# Refining a Nanobody Interface on E_1r26, One Replacement at a Time

The target is E_1r26, a single protein chain that may be one domain of a larger protein. The binder is a nanobody, a single antibody domain whose three loops, CDR1, CDR2 and CDR3, usually do most of the binding. Every structure and every outcome described here was computed, not measured in a laboratory.

Residues are numbered sequentially along each chain as shown, so the nanobody numbers do not follow a standard antibody scheme.

Target sequence: MARPSNVKPSPHVIKSLEELREATASNRISVIVFTHPDSKRSKEIKEKLKKLAEEFPDVDIYLVDTSTNPEAREWYNITSVPTFVIEKGGEPLGEVKGPDIDKLRETLDELLARLEHHHHHH

Starting nanobody sequence: QVQLQESGGGLVQAGGSLRLSCAASAAILSSYAMGWYRQAPGKERAAAAAATPSGITWAADSVKGRFTISRDNAKNTVYLQMNSLKPEDTAVYYCAAFKYGPDYSTYWGQGTQVTVSS

Structure prediction before any mutation:
């Protein structure tokens, strides 16, 4: 069943690998944010992610707690948090380690520009 | 540099089965996640099934229960068993290998056509 982005608050909290893989199999760009609940930086990152979601309405943002989602941590080989993984259609497009939201924004800008220019040439 | 080669595609009637194979030119299955992606006419490529080196598997809702991914590490080969095929499964099927983490890398096969007639 389709999960239109306009009916879900972003970021969306993911509770299993199966839910994550199905969500990121869509044709939209997904940012998967791997976090840990005891991280002081998790609060700061969540506020910045809400702003990021407003800046990028064509991007879905998912939160994955590595302490409760060991299969997702293993699938994506997550060794530190926070880590941002970018996917489209289940295809990995990039990764940003650490709490660097500015680098994530730059990466999303580059990916979106590239996809608009190459959409009809693949 | 690793090459992935798909085989096993073809024309099949609805309700039928096919088994796709993807042979890797080097031993990568112990460290790479392997997946099958498909691109139907007029659509973007999307993941159909995937497996990690540790054996965790996933299949998209549209193919769950019908498609099964498996691996033979000794032969460096990944398989996609496709049962109960439907016309909407018609697509070019690609094998892919992904290694997440600091040495992020990907390899893609050239694709094999699967056509399911009604």
């Amino acid at each position: 069943m389709a999960r239109p982005s306009n009916v879900k608050p972003s970021p969306h909290v993911i509770k299993s690998l199966e839910e994550l893989r199905e969500a990121t199999a869509s044709n939209r760009i997904s940012v998967i944010v791997f976090t840990h609940p005891d991280s002081k930086r998790s609060k700061e990152i969540k506020e910045k992610l809400k702003k990021l979601a407003e800046e990028f309405p064509d991007v879905d943002i998912y939160l994955v707690d590595t302490s409760t989602n060991p299969e997702a941590r293993e699938w994506y080989n997550i060794t530190s948090v926070p880590t941002f993984v970018i996917e489209k259609g289940g295809e990995p497009l990039g990764e940003v380690k650490g709490p660097d939201i500015d680098k994530l924004r730059e990466t999303l800008d580059e990916l979106l520009a590239r996809l608009e220019h190459h959409h009809h040439h693949h | 540099q690793v090459q992935l080669q798909e085989s096993g595609g073809g024309l099949v009637q609805a309700g039928g089965s096919l088994r796709l194979s993807c042979a890797a030119s080097a031993a990568i299955l112990s460290s790479y996640a392997m997946g099958w992606y498909r691109q139907a006419p007029g659509k973007e490529r999307a993941a159909a099934a995937a497996a990690t080196p540790s054996g965790i598997t996933w299949a998209a809702d549209s193919v769950k229960g019908r498609f099964t991914i498996s691996r033979d590490n000794a032969k460096n080969t990944v398989y996609l068993q496709m049962n109960s095929l439907k016309p909407e499964d018609t697509a070019v099927y690609y094998c892919a290998a992904f290694k997440y983490g600091p040495d992020y890398s990907t390899y893609w096969g050239q694709g094999t056509q699967v056509t399911v007639s009604s």

The site on the target combines several surfaces. Helical residues include Leu17, Glu18, Arg21 and Glu22 in one stretch and Glu71, Glu74, Trp75 and Tyr76 in another. Beside them lie strand residues Val85 and Glu91 to Glu95, with Gly89 and Gly90 in a loop. The site therefore offers exposed aromatic and nonpolar surface, bordered by many acidic side chains.

In the starting model, CDR2 of the nanobody lay over the target's Trp75, while CDR3 ran along the strand around Pro92. Framework residues added contacts near Gly89, Gly90 and Glu91. Each variant below was built on the baseline, meaning the best design up to that point.

## 1. Ala33→Leu

The first variant carried the replacement Ala33→Leu in CDR1, and its predicted affinity increased. Ala33 had made no steady contact with the target. Leu33 reached the target's Trp75 and packed against it, probably helping because a larger nonpolar side chain suits an aromatic surface. This variant became the baseline.

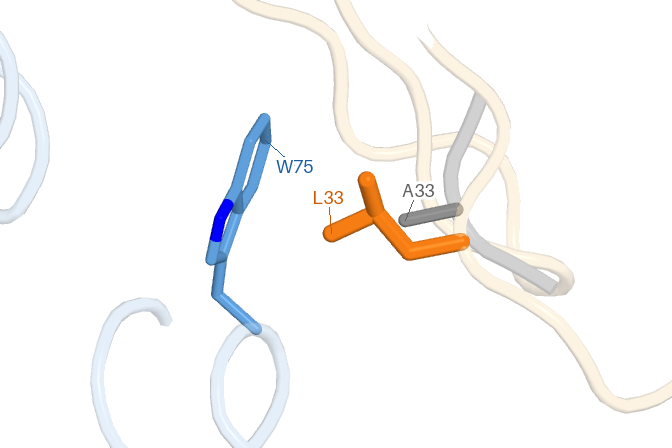
Close-up of Ala33→Leu, with the old side chain in gray, the new one in orange and the target's Trp75 in blue. Dashes in these pictures mark polar contacts in a single prediction; a bond that most other predictions lack is treated as absent in the text.

## 2. Tyr100→Asp

Next came Tyr100→Asp in CDR3, and predicted affinity decreased sharply. In the baseline, Tyr100 packed on the target's Tyr76 and Pro92, hydrogen-bonded to Glu87, and used its own backbone to hydrogen-bond to Asn77. With Asp100, the modelling no longer settled on a binding arrangement it could trust, so individual contacts cannot be compared. A plausible reason is that a small, charged side chain cannot replace an aromatic ring against Tyr76 and Pro92. The baseline kept Tyr100.

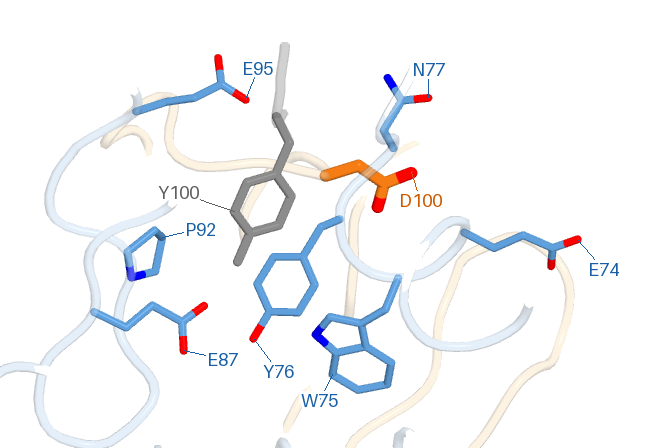
Close-up of Tyr100→Asp, with the target's Glu74, Trp75, Tyr76, Asn77, Glu87, Pro92 and Glu95.

## 3. Tyr104→Phe

The replacement Tyr104→Phe, also in CDR3, removed a single hydroxyl group, and predicted affinity increased. Tyr104 had packed on the target's Pro92 and hydrogen-bonded to that residue's backbone. Phe104 gave up the hydrogen bond but packed on Pro92, Leu93 and Gly94. The broader nonpolar contact may have more than repaid the lost polar one. Phe104 joined Leu33 in the baseline.

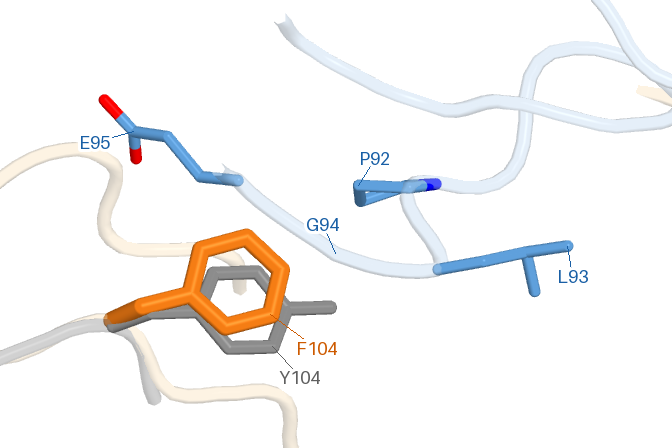
Close-up of Tyr104→Phe, with the target's Pro92, Leu93, Gly94 and Glu95.

## 4. Leu33→Asn

This variant returned to CDR1 with Leu33→Asn, and predicted affinity stayed about level. Leu33 had packed on the target's Trp75, whereas the Asn33 side chain hydrogen-bonded to the backbone of that same residue. Elsewhere, the nanobody's Tyr100 gained packing on Trp75, but its Arg45 lost a salt bridge with the target's Glu91. One kind of contact with Trp75 seems to have stood in for another, although the changes elsewhere blur that reading. Leu33 remained in the baseline.

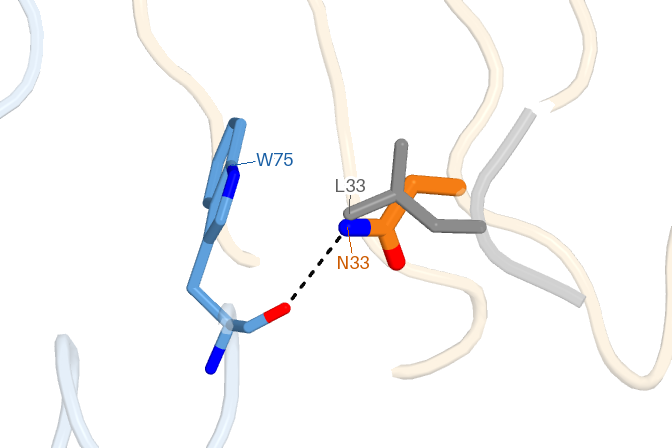
Close-up of Leu33→Asn, with the target's Trp75.

## 5. Trp58→Leu

In CDR2, Trp58→Leu left predicted affinity essentially unchanged. Trp58 had packed on the target's Arg21 and Trp75. Leu58 kept both contacts and added Leu17 and Glu18, but the nanobody's Asp61 lost the hydrogen bond its backbone had made to the target's Glu22. The added packing and the lost hydrogen bond may have offset each other. Trp58 was retained.

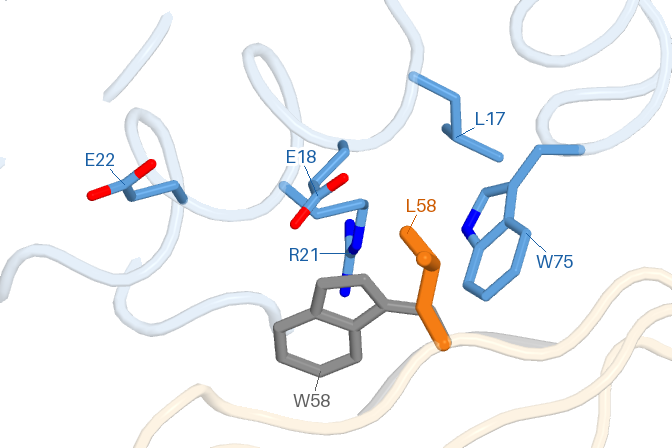
Close-up of Trp58→Leu, with the target's Leu17, Glu18, Arg21, Glu22 and Trp75.

## 6. Tyr100→Phe

Position 100 was varied again, this time as Tyr100→Phe, and predicted affinity increased. Tyr100 had packed on the target's Tyr76, Val85 and Pro92, with hydrogen bonds to Glu87 and, from its backbone, to Asn77. Phe100 held all three packing contacts but neither hydrogen bond. In this largely nonpolar pocket, the aromatic ring apparently mattered more than the polar contacts. Small shifts accompanied the replacement: the nanobody's Glu44 gained contact with the target's Asn27 and its Phe98 with Glu91, while its Tyr37 lost packing on Gly90. The baseline now contained Leu33, Phe104 and Phe100.

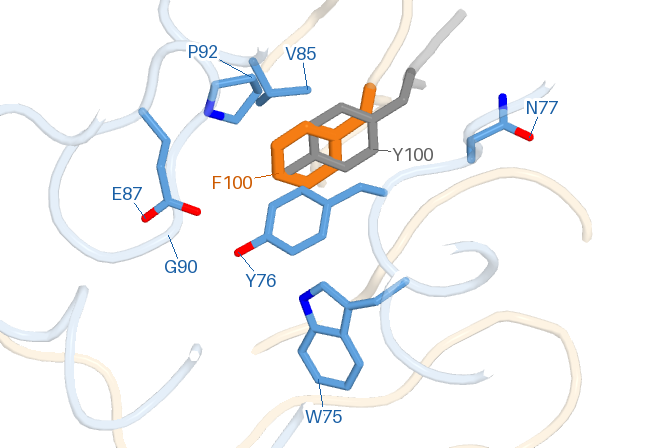
Close-up of Tyr100→Phe, with the target's Trp75, Tyr76, Asn77, Val85, Glu87, Gly90 and Pro92.

## 7. Thr106→Asp

A large decrease in predicted affinity followed Thr106→Asp, near the end of CDR3. Thr106 had packed on the target's Glu91. Asp106 made no steady contact with the target, and the whole nanobody settled in a shifted position. Contacts from its Glu44 to Asn27, Phe98 to Glu91 and Phe104 to Leu93 disappeared as well. Placing a negative charge near the acidic Glu91 was probably unfavorable. The baseline kept Thr106.

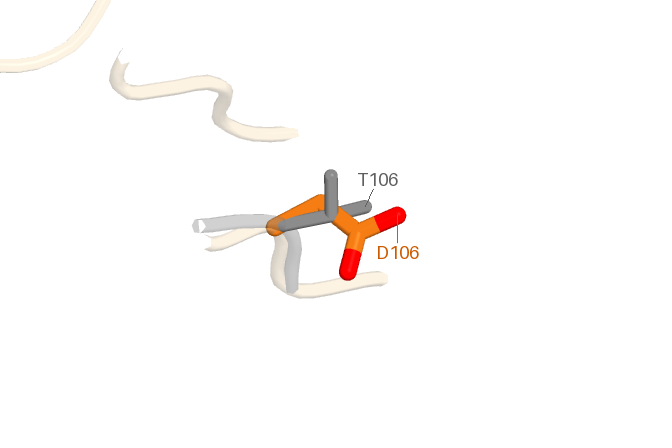
Close-up of Thr106→Asp, with the old binder laid onto the new pose and no target residue close enough to be drawn.

## 8. Ser54→Lys

For Ser54→Lys in CDR2, predicted affinity was much the same as the baseline's. Ser54 had hydrogen-bonded to the target's Glu74; Lys54 packed on that residue instead. Opposite charges might be expected to attract here, but the model showed no salt bridge, which may be why the longer side chain brought no gain. Ser54 stayed in place.

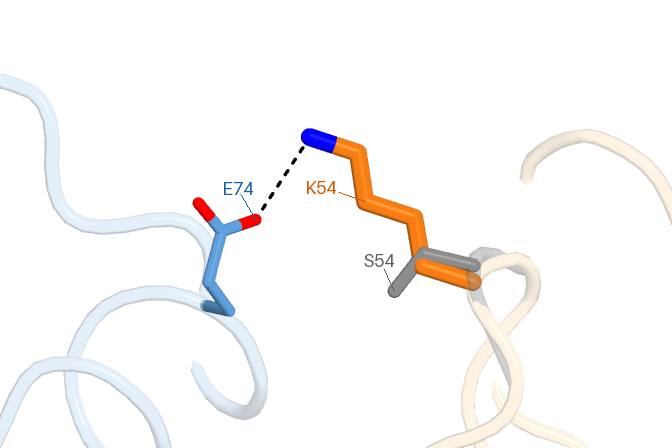
Close-up of Ser54→Lys, with the target's Glu74.

## 9. Thr52→Ile

Predicted affinity barely moved with Thr52→Ile, another CDR2 replacement. Thr52 had packed on the target's Trp75, and Ile52 packed on both Trp75 and Glu74. The extra contact was with an acidic residue, a poor match for a nonpolar side chain, which may explain why it added little. The baseline continued with Thr52.

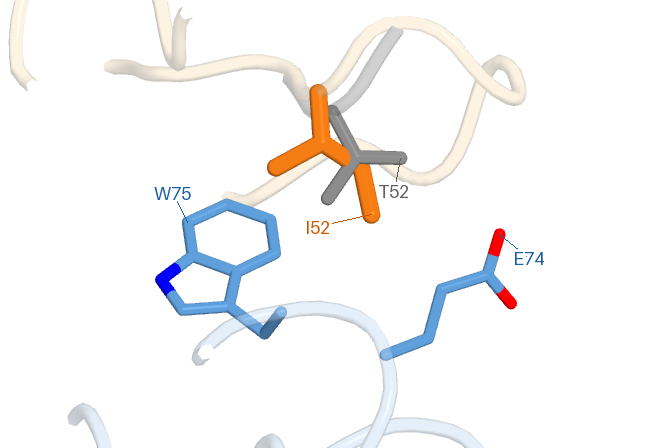
Close-up of Thr52→Ile, with the target's Glu74 and Trp75.

## 10. Phe98→Trp

With Phe98→Trp in CDR3, one aromatic residue took the place of another, and predicted affinity decreased. Phe98 had packed on the target's Gly90, Glu91 and Pro92, while Trp98 kept only Pro92. The bulkier ring system was probably harder to accommodate at this point. Phe98 was kept.

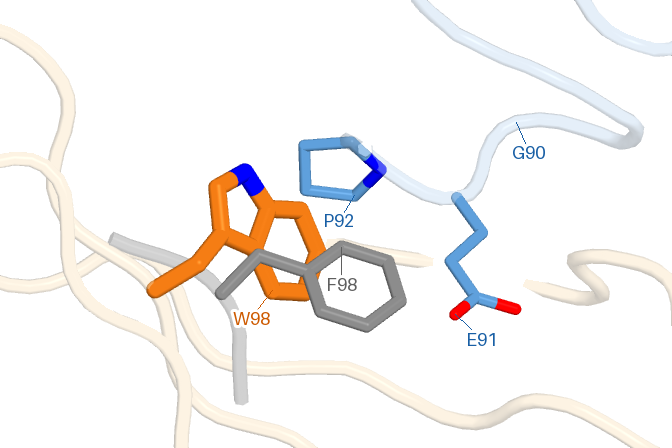
Close-up of Phe98→Trp, with the target's Gly90, Glu91 and Pro92.

## 11. Ile56→Asp

The CDR2 replacement Ile56→Asp caused a large decrease in predicted affinity. Ile56 had packed on the target's Glu71, Glu74 and Trp75, but Asp56 made no steady contact with any of them. The neighboring Ser54 of the nanobody also lost its hydrogen bond to Glu74. An acidic side chain beside two target glutamates likely met repulsion, and it also gave up the nonpolar contact with Trp75. The baseline retained Ile56.

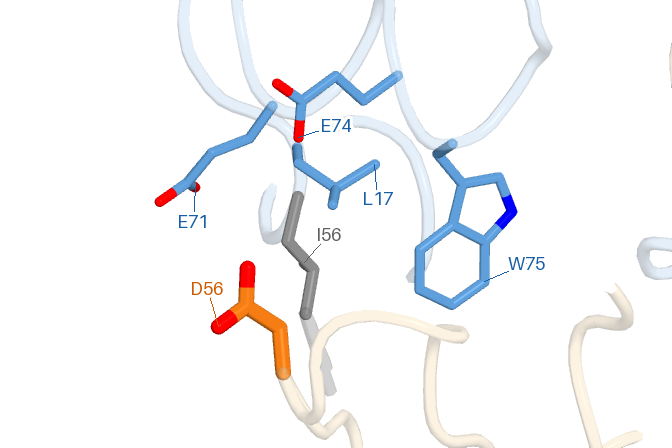
Close-up of Ile56→Asp, with the target's Leu17, Glu71, Glu74 and Trp75.

## 12. Phe104→Tyr

Phe104→Tyr restored the original residue at this position, now with Phe100 nearby, and predicted affinity was about equal to the baseline's. Tyr104 packed on the target's Pro92, Leu93 and Gly94, just as Phe104 had, and its side chain added a hydrogen bond to the backbone of Leu93. With the packing preserved, the extra polar contact seems to have been worth little. Phe104 remained.

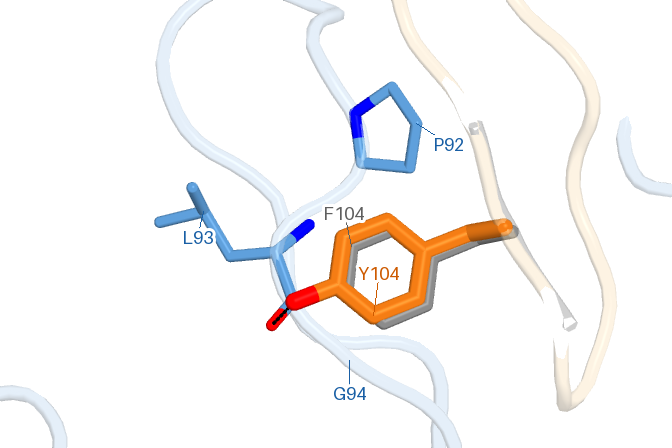
Close-up of Phe104→Tyr, with the target's Pro92, Leu93 and Gly94.

## 13. Phe100→Ile

When Phe100→Ile exchanged an aromatic side chain for a branched aliphatic one, predicted affinity decreased. Ile100 still packed on the target's Tyr76 and Pro92 but lost Val85. Its backbone hydrogen-bonded to Asn77, and the nanobody's Tyr37 regained packing on Gly90, while Glu44 lost its contact with Asn27. The smaller side chain, lacking a ring, probably filled this pocket less well. Phe100 stayed in the baseline.

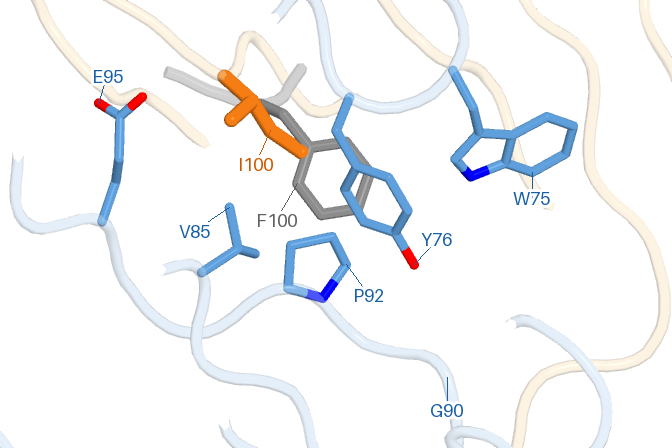
Close-up of Phe100→Ile, with the target's Trp75, Tyr76, Val85, Gly90, Pro92 and Glu95.

## 14. Leu33→Pro

Leu33→Pro in CDR1 brought a large decrease in predicted affinity. Leu33 had packed on the target's Trp75, but Pro33 retained only a marginal contact with it. Proline is also rigid and may have disturbed the loop, though the contacts alone cannot show that. The baseline kept Leu33.

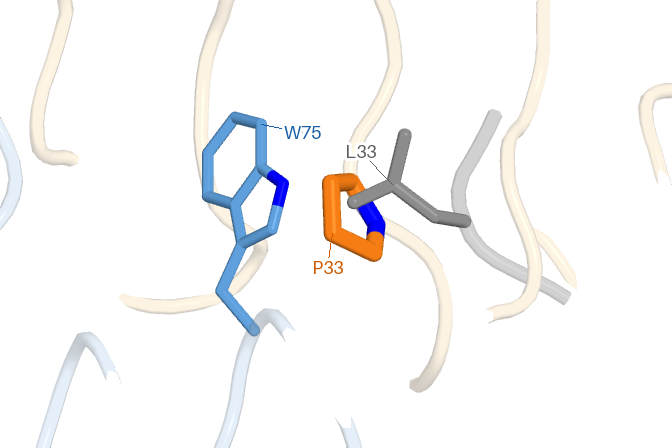
Close-up of Leu33→Pro, with the target's Trp75.

## 15. Ser54→His

A second replacement at position 54, Ser54→His, produced no clear change in predicted affinity. His54 preserved the hydrogen bond to the target's Glu74 and packed on it too, while the nanobody's Glu44 lost its contact with Asn27. That distant loss may have canceled any local benefit. Ser54 was carried forward.

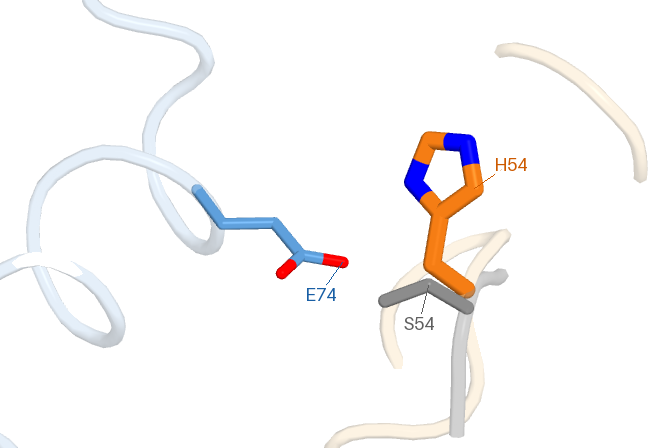
Close-up of Ser54→His, with the target's Glu74.

## 16. Leu33→Phe

The variant with Leu33→Phe showed a large decrease in predicted affinity. Phe33 still packed on the target's Trp75, as Leu33 had. Tyr37 of the nanobody gained packing on Gly90, but Glu44 lost Asn27 and Ile56 lost Glu71. The larger ring may have crowded its surroundings, yet these modest contact changes do not fully explain so large a drop. Leu33 remained in the baseline.

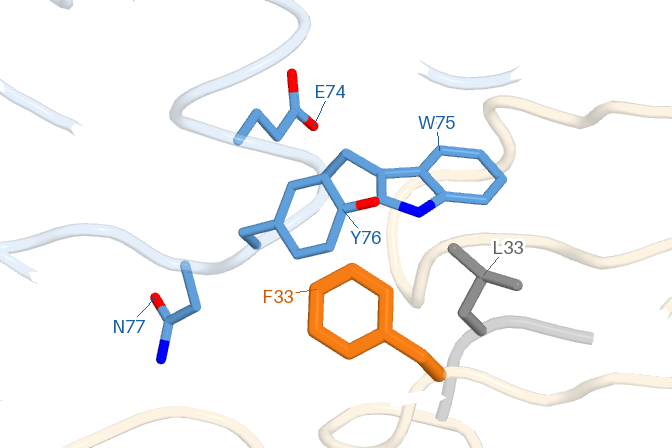
Close-up of Leu33→Phe, with the target's Glu74, Trp75, Tyr76 and Asn77.

## 17. Ala50→Phe

Finally, Ala50→Phe in CDR2 was modelled, and predicted affinity decreased. Both Ala50 and Phe50 packed on the target's Trp75. The nanobody's Tyr37 gained a side-chain hydrogen bond to the backbone of Glu91, while Glu44 lost its contact with Asn27. The added bulk was probably poorly tolerated, although the listed contacts do not settle the matter. Ala50 was retained.

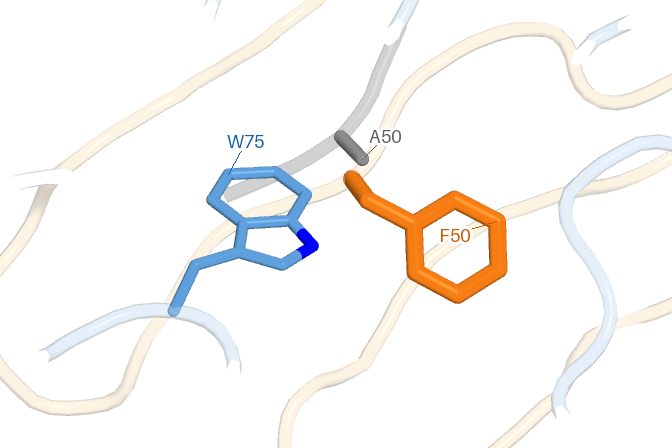
Close-up of Ala50→Phe, with the target's Trp75.

## The Final Design

The best design overall was the baseline left after the sixth variant. It combined Ala33→Leu, Tyr104→Phe and Tyr100→Phe, and its predicted affinity was far higher than that of the starting nanobody. The modelled interface was confident.

Final nanobody sequence: QVQLQESGGGLVQAGGSLRLSCAASAAILSSYLMGWYRQAPGKERAAAAAATPSGITWAADSVKGRFTISRDNAKNTVYLQMNSLKPEDTAVYYCAAFKFGPDFSTYWGQGTQVTVSS

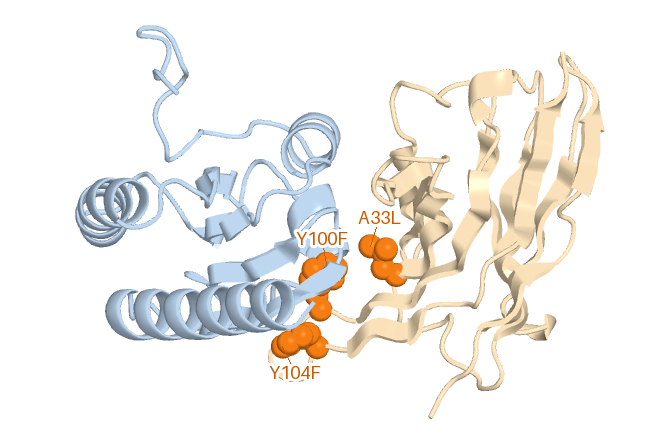
The whole final complex, with the target in pale blue, the binder in pale orange, and the side chains that differ from the start shown as orange spheres.

## What This Target Wants from a Binder

The predictions favor a binder that covers the target's Trp75 with side chains of fitted size. At nanobody position 33, leucine outperformed alanine, and asparagine roughly matched leucine, but proline and phenylalanine fared far worse. Position 50 also favored small alanine over phenylalanine. Contact with Trp75 is therefore useful, but more bulk is not automatically better.

Along the target's Tyr76, Val85 and Pro92, position 100 favored an aromatic residue. Phenylalanine was predicted to be better than tyrosine, isoleucine was worse than phenylalanine, and aspartate was far worse than tyrosine. Position 98 favored phenylalanine over tryptophan. At position 104, an aromatic ring packed well against Pro92, Leu93 and Gly94. Phenylalanine's advantage over tyrosine appeared only before position 100 had changed, so the value of omitting the hydroxyl there remains uncertain.

The target's acidic residues call for care with charge. Aspartate at position 56, near Glu71 and Glu74, and at position 106, near Glu91, brought large predicted losses. The predictions favor isoleucine and threonine at those positions and argue against adding acids there. A positive charge was no guaranteed remedy, since lysine at position 54 gave no gain over serine.

Positions 52, 54 and 58 tolerated the replacements modelled, which makes them reasonable places to adjust other properties. For stronger predicted binding, the model favors well-fitted nonpolar contacts at positions 33, 56, 98, 100 and 104, with neither excess bulk nor added negative charge.